# Refining a minibinder against a YdeI/OmpD-associated protein

A tryptophan sits on one of the target's helices, with a tyrosine, a histidine and several charged side chains nearby. It is the landmark of a broad site that also crosses strands and a proline-rich loop. The target is a bacteriocin-protection, YdeI or OmpD-associated protein from Microlunatus, possibly a single domain of it, and the binder is a 94-residue minibinder with four helices.

Target sequence: MPGFDAEVRASGRGSHAVVVPKAVVAELGARRVRATLGAESFEATLGAYGGRTFLGLRKSLLTALGVTAGDTVHVDLEPAAPLEEPVVEPAPLTCAELDEALAADVALHDAWTALPEGHRDEYGRWISGAEDPETRRARIARTRARLLR

Starting binder: SKKELEKKIEELKELIKIFKKAFQTPESKKIIRELIELEEALKRVLQDPELIWLILERIEEIKKELEKIADEKNEANEFLIFLDELQEEVKKLQ

All structures here were computed, and every outcome is a prediction drawn from a modelled interface rather than a measurement. Each variant was built on the working design, the best one found up to that point, and compared with it.

## The proline-rich loop and the strands

The first variant combined K29I and N74S. On binder helix 2, K29 had rested against the target's P86, while N74 on helix 4 had hydrogen-bonded to the backbone of target G56 and R58. The variant ranked better and became the working design.

I29 reached V88 as well as P86, and S74 lay against F42 and G56 without the old hydrogen bonds. Binder D71 also gained bonds to the backbone of target K59 and S60. A branched hydrocarbon plausibly suits a proline and valine surface, although either edit could have supplied the gain.

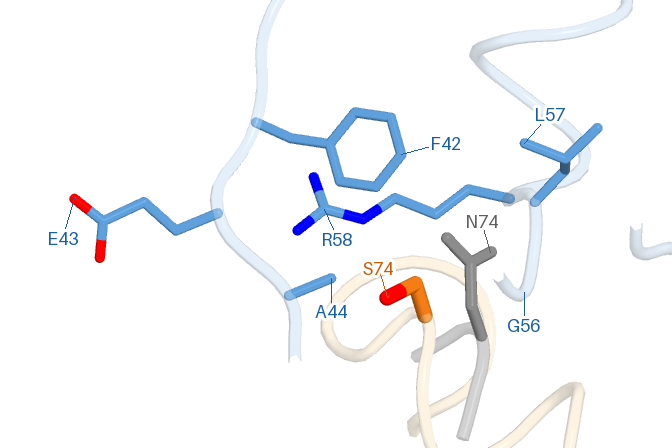
N74S near target F42, G56, L57 and R58, with the old side chain in gray, the new one in orange and target residues in blue. Dashes in these pictures mark polar contacts in a single prediction; a bond that most other predictions lack is treated as absent in the text.

Next came I29L with I81W. I29 had touched target P86 and V88, and I81 on helix 4 had lain across S11, S15, H16 and A17. Predicted affinity fell. L29 kept only P86, while W81 shifted toward R9, A10 and S11. Leucine's different branching or tryptophan's bulk may have spoiled the fit.

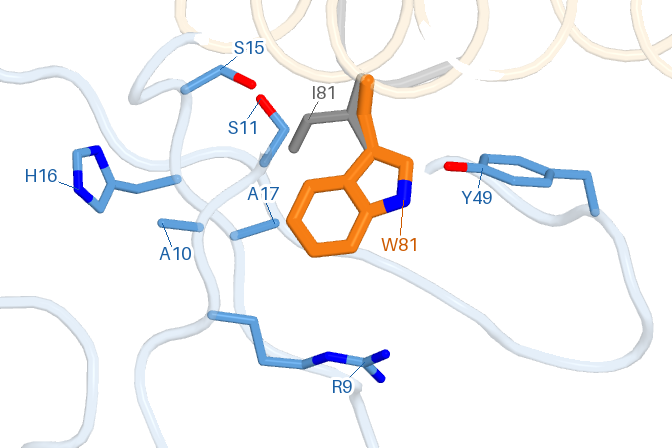
I81W beside target R9, A10, S11, S15, H16 and A17.

## Polar contacts from helices 2 and 3

E37L and D71E were tried together. Binder E37 had bonded to the backbone of target A91 and touched R125, and D71, on helix 3, had bonded to K59 and S60. This pair ranked worse.

L37 stayed near both partners, but its side chain could not form a hydrogen bond. E71 kept the aspartate's bonds and added one to R58. Binder R33 also lost its bond to target G129, so disruption around helix 2 is a possible explanation.

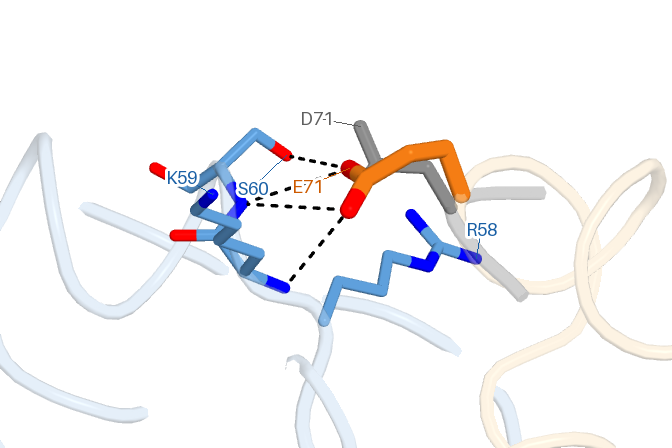
D71E with target R58, K59 and S60.

R33F changed a helix 2 arginine that had stretched along target V88 through A91 and bonded to the backbone of G129. The result was a drop in predicted affinity. F33 covered the same loop residues but lacked the hydrogen bond. This suggests that covering the loop was only part of the arginine's role, and that its polar tip mattered too.

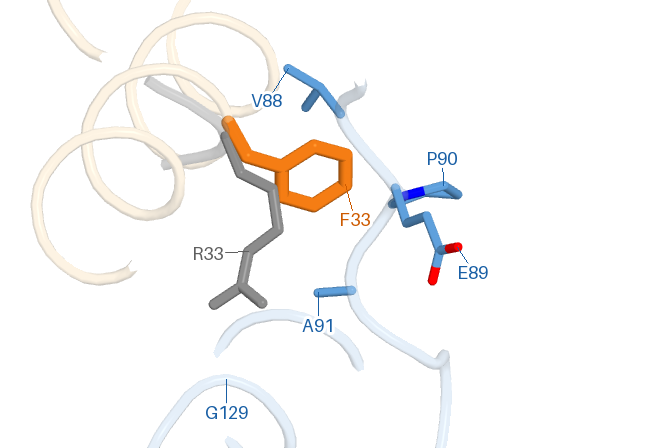
R33F along target V88, E89, P90 and A91, with G129.

Another variant paired D71T with L80I. D71 had held target K59 and S60 through hydrogen bonds, and L80 on helix 4 had touched S15. It ranked below the working design.

The binder shifted on the target, leaving T71 only grazing R13 through S15 and I80 against R13. Helix 1 lost contacts with target A48 and Y49. The changed pose probably contributed, but it cannot be assigned to either edit alone.

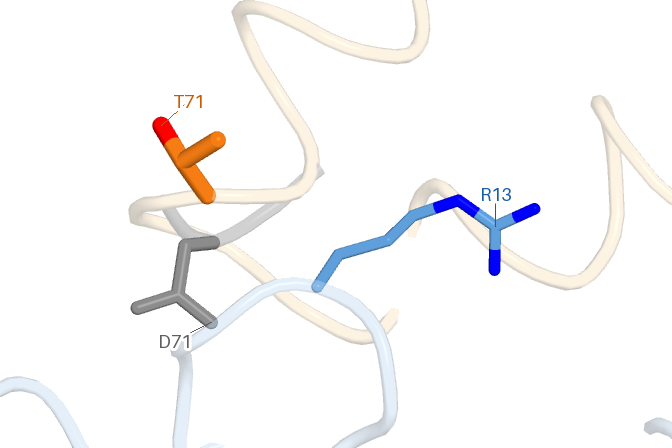
D71T near target R13, with the old binder laid onto the new pose.

## Around the target's tryptophan

A41I and E61M both placed larger nonpolar surfaces opposite the target's helices. Binder A41 had touched E122, while E61 had formed a hydrogen bond to the landmark tryptophan, W126, and a salt bridge with R139. Predicted affinity went down.

I41 still met only E122, and M61 merely brushed R139. Glutamate can accept a hydrogen bond from an indole ring while pairing with an arginine, and giving up that combination may have been the cost.

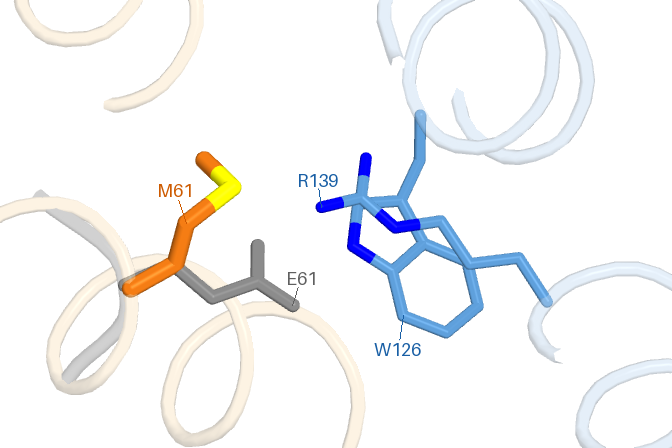
E61M facing target W126 and R139.

## Strand, helix and loop contacts

E78Q removed a charge from binder helix 4, where E78 had bonded to the backbone of target G47 and G56 and leaned on F54, L55 and G56. The ranking was about the same. Q78 retained only the F54 contact, which suggests that the glutamate's charge and hydrogen bonds had brought little net benefit.

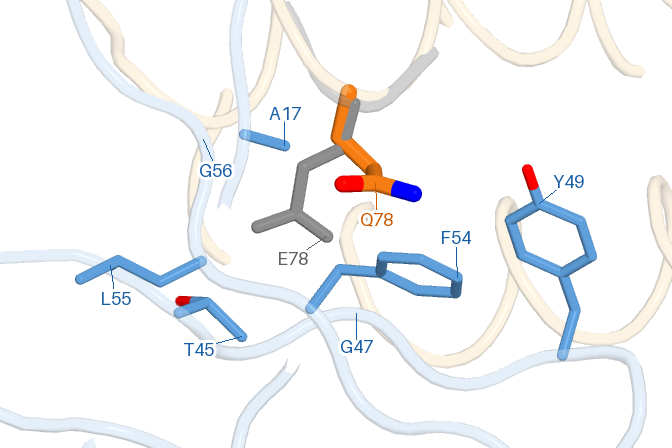
E78Q among target G47, F54, L55 and G56.

E50D shortened an acidic side chain in the binder loop between helices 2 and 3. E50 had touched target H119 and formed a salt bridge with R149. Predicted affinity held roughly steady. D50 lost the bridge and only skimmed H119, so that charge pair was probably dispensable.

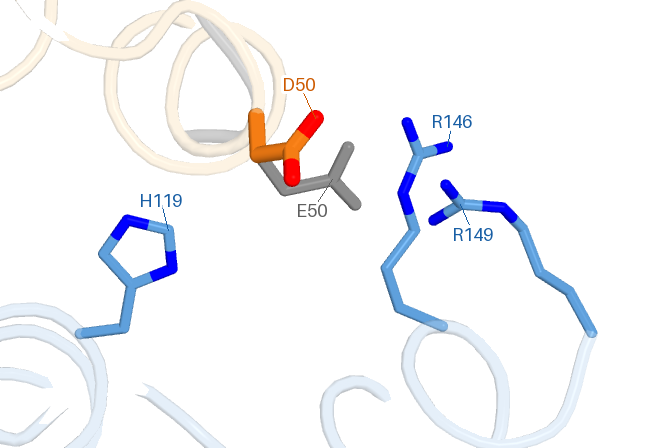
E50D near target H119, R146 and R149.

I29A trimmed the binder isoleucine that had sat against target P86 and V88. This variant ranked worse. A29 made no lasting contact with the target, and binder K20 lost V88 as well. Together with the leucine variant, this suggests that position 29 benefits from a side chain with the reach and shape to meet both loop residues.

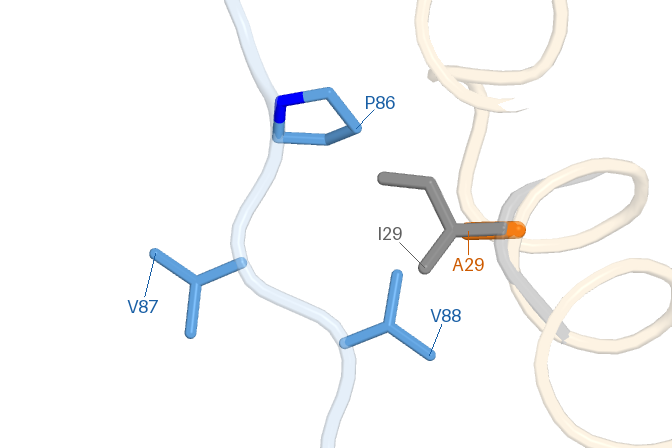
I29A beside target P86, V87 and V88.

E78I put a hydrocarbon in place of the binder glutamate that had lain against target F54, L55 and G56 and bonded to the nearby backbone. Predicted affinity rose, and the edit joined the working design.

I78 nestled against F54 and G56 with no hydrogen bonds. Moving a polar group out of water carries a cost that its new bonds may barely repay. Since the neutral but polar glutamine had made little difference, the gain probably came from nonpolar contact rather than from simply removing the charge.

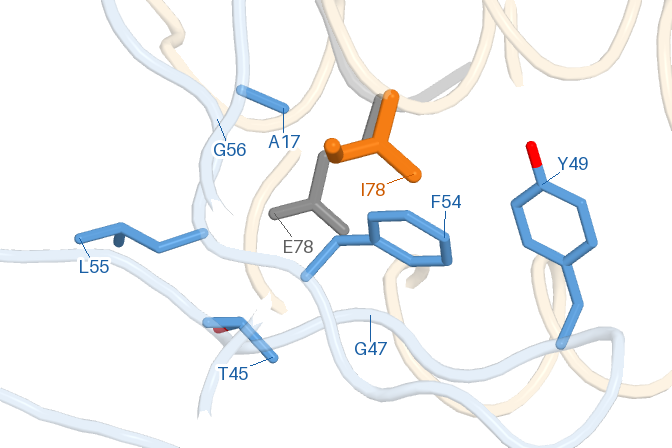
E78I among target G47, F54, L55 and G56.

## Helix 2 and its neighbours

R33K was combined with S74W. Binder R33 had spanned target V88 through A91 and bonded to G129, while the small S74 had sat against G56. The variant ranked far worse.

K33 kept its charge but touched only V88 and A91 and lost the bond. W74 spread over A44, L55 and G56, and binder L15, I18 and I29 each lost a contact. A large ring close to the target's backbone may have pushed the surfaces apart, adding to the loss at position 33.

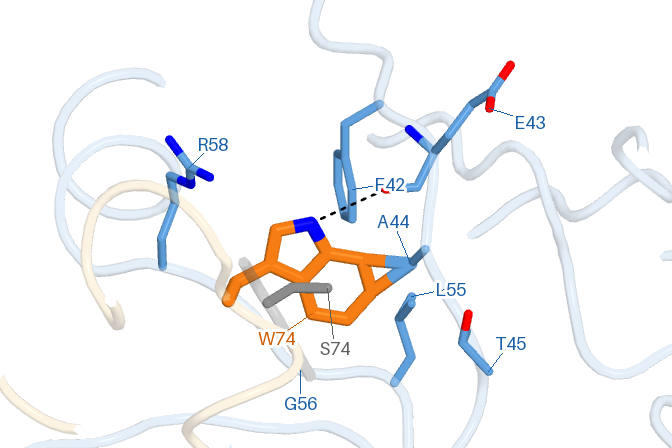
S74W against target A44, L55 and G56.

R33T and E61W replaced the binder arginine lying between the target's loop and G129, and the glutamate linking W126 with R139. Predicted affinity declined.

T33 reached only V88, which binder I29 and I32 no longer touched. W61 met W126, T135, A138 and R139, but without the glutamate's polar bonds. Its broader contact apparently could not offset the combined losses.

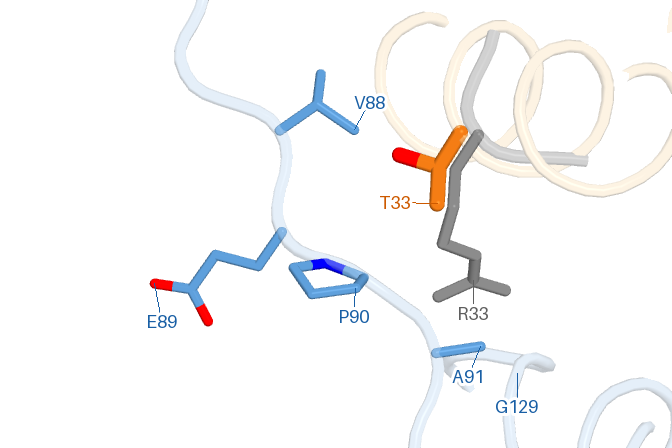
R33T near target V88, E89, P90, A91 and G129.

## The strand beside R32 and the helical face

F19G and L51T made two hydrophobic binder residues smaller. F19 on helix 1 had covered target T45, L46 and G47, and the loop residue L51 had touched H119, E122 and Y123. The ranking hardly moved.

G19 had no stable contact, while T51 lost Y123 but gained a hydrogen bond to E122. That bond and new contacts from binder I18 and K21 may have compensated for the missing ring, or F19 may have contributed less than its size suggested.

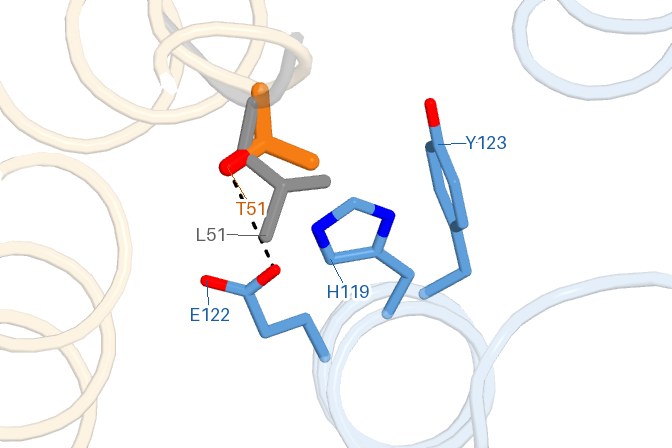
L51T with target H119, E122 and Y123.

E75R reversed a charge on binder helix 4. E75 had formed a salt bridge with target R32, touched A44 and T45, and bonded to the backbone of T45. Predicted affinity fell sharply.

R75 sat close to the like charge of R32 and kept only a contact with T45, while binder F19 lost its hold on T45 through G47. Turning attraction into repulsion is the likely cause, and the disturbance appeared to spread to helix 1.

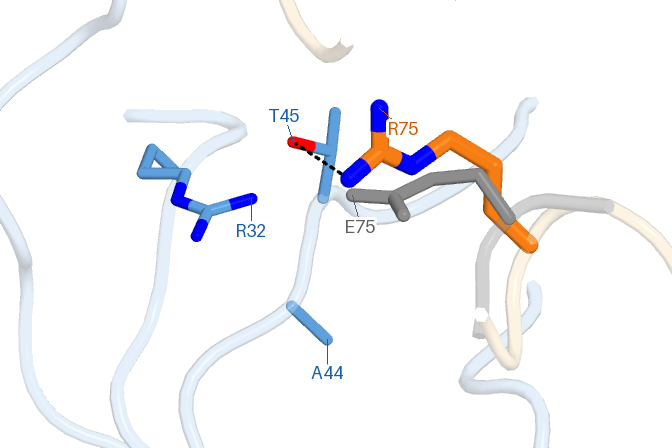
E75R facing target R32, A44 and T45.

L54K came with N77Q. On binder helix 3, L54 had touched target E122, Y123 and W126, and on helix 4, N77 had met S15 and bonded to the backbone of L57. The pair ranked about level with the working design.

K54 kept the leucine's partners and added a salt bridge with E122. Q77 touched more of the target and bonded to the H16 backbone instead. Losses elsewhere, including the bond from binder W53 to target Y123, may have cancelled these gains.

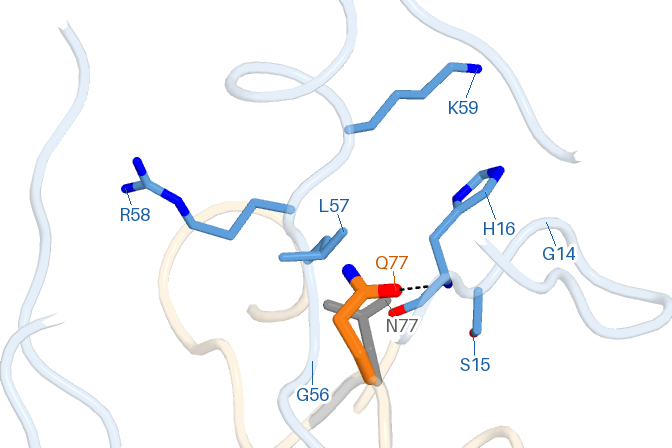
N77Q among target S15, H16, G56, L57 and R58.

## The binder's loop and the edge of the strands

E50Y was paired with D71T. In the working design, E50 had only fleeting contact with target H119, R146 and R149, whereas D71 bonded to K59 and S60. Predicted affinity was essentially unchanged.

Y50 rested against H119, T71 bonded to S60 through its own backbone, and binder S74 gained a bond to target G56. Threonine was tolerated in this setting, so its earlier pairing with L80I does not show that position 71 requires aspartate.

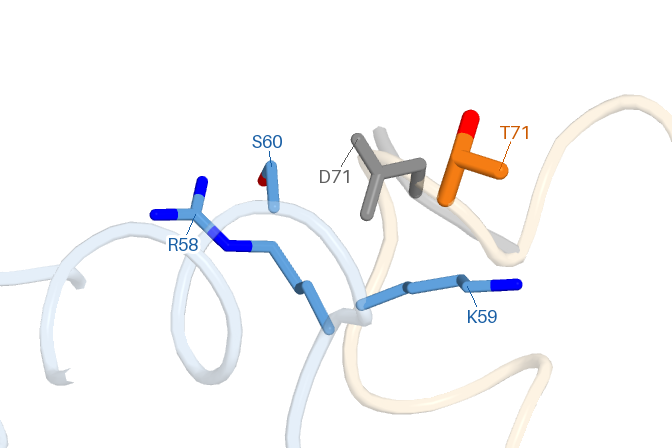
D71T beside target R58, K59 and S60.

L51K and I81Q exchanged two hydrophobic binder residues for polar ones. L51 had lain against target H119, E122 and Y123, while I81 by then touched only S15. The variant ranked better, and both edits were kept.

K51 still met H119 and Y123, and it added hydrogen bonds to H119 and a salt bridge with E122. Q81 touched S11 and F54 and bonded to Y49. Both side chains offer a carbon stem with a polar tip, which plausibly suits these mixed surfaces, though their separate contributions are unknown.

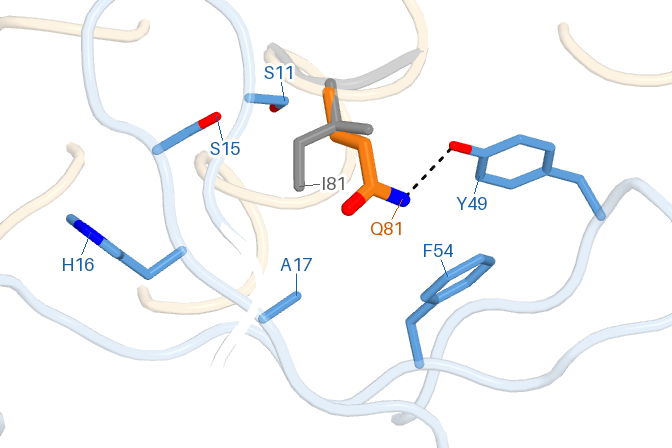
I81Q among target S11, S15, Y49 and F54.

## What the target wants from a binder

The best design carried K29I, L51K, N74S, E78I and I81Q. It ranked far better than the start, with a confidently predicted interface.

Final binder: SKKELEKKIEELKELIKIFKKAFQTPESIKIIRELIELEEALKRVLQDPEKIWLILERIEEIKKELEKIADEKSEANIFLQFLDELQEEVKKLQ

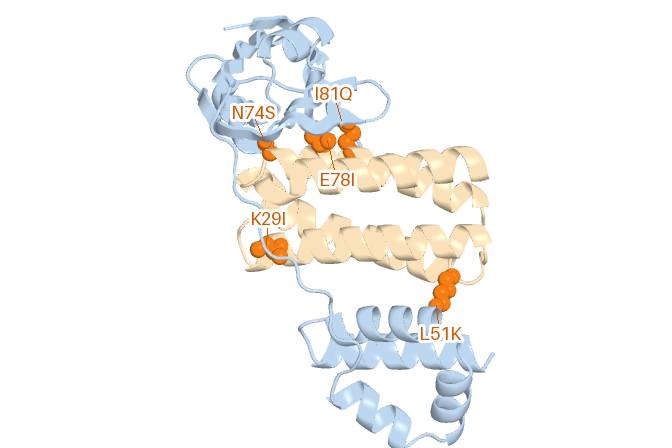
The whole final complex, with the target in pale blue, the binder in pale orange and side chains that differ from the start as orange spheres.

The predictions favor nonpolar side chains at two binder positions: isoleucine at 29, against target P86 and V88, and isoleucine at 78, against F54 and G56. They also favor glutamate at 75, opposite R32, and arginine at 33, long enough to follow the loop and bond to G129. Single edits support each of these choices.

Paired edits give weaker support for a small residue at 74, lysine at 51 beside target H119 and E122, and glutamine at 81 beside Y49. Binder W53, L54 and R58 covered the landmark W126 in the final model, but their importance was never isolated. Position 50 appeared permissive.

The predictions argue most clearly against a positive charge facing target R32, a short side chain at 29 and the loss of arginine at 33. Every variant that introduced a tryptophan, whether at 61, 74 or 81, also ranked worse, though each carried a second edit. Across this site, matching the local shape and charge seemed to count for more than adding bulk.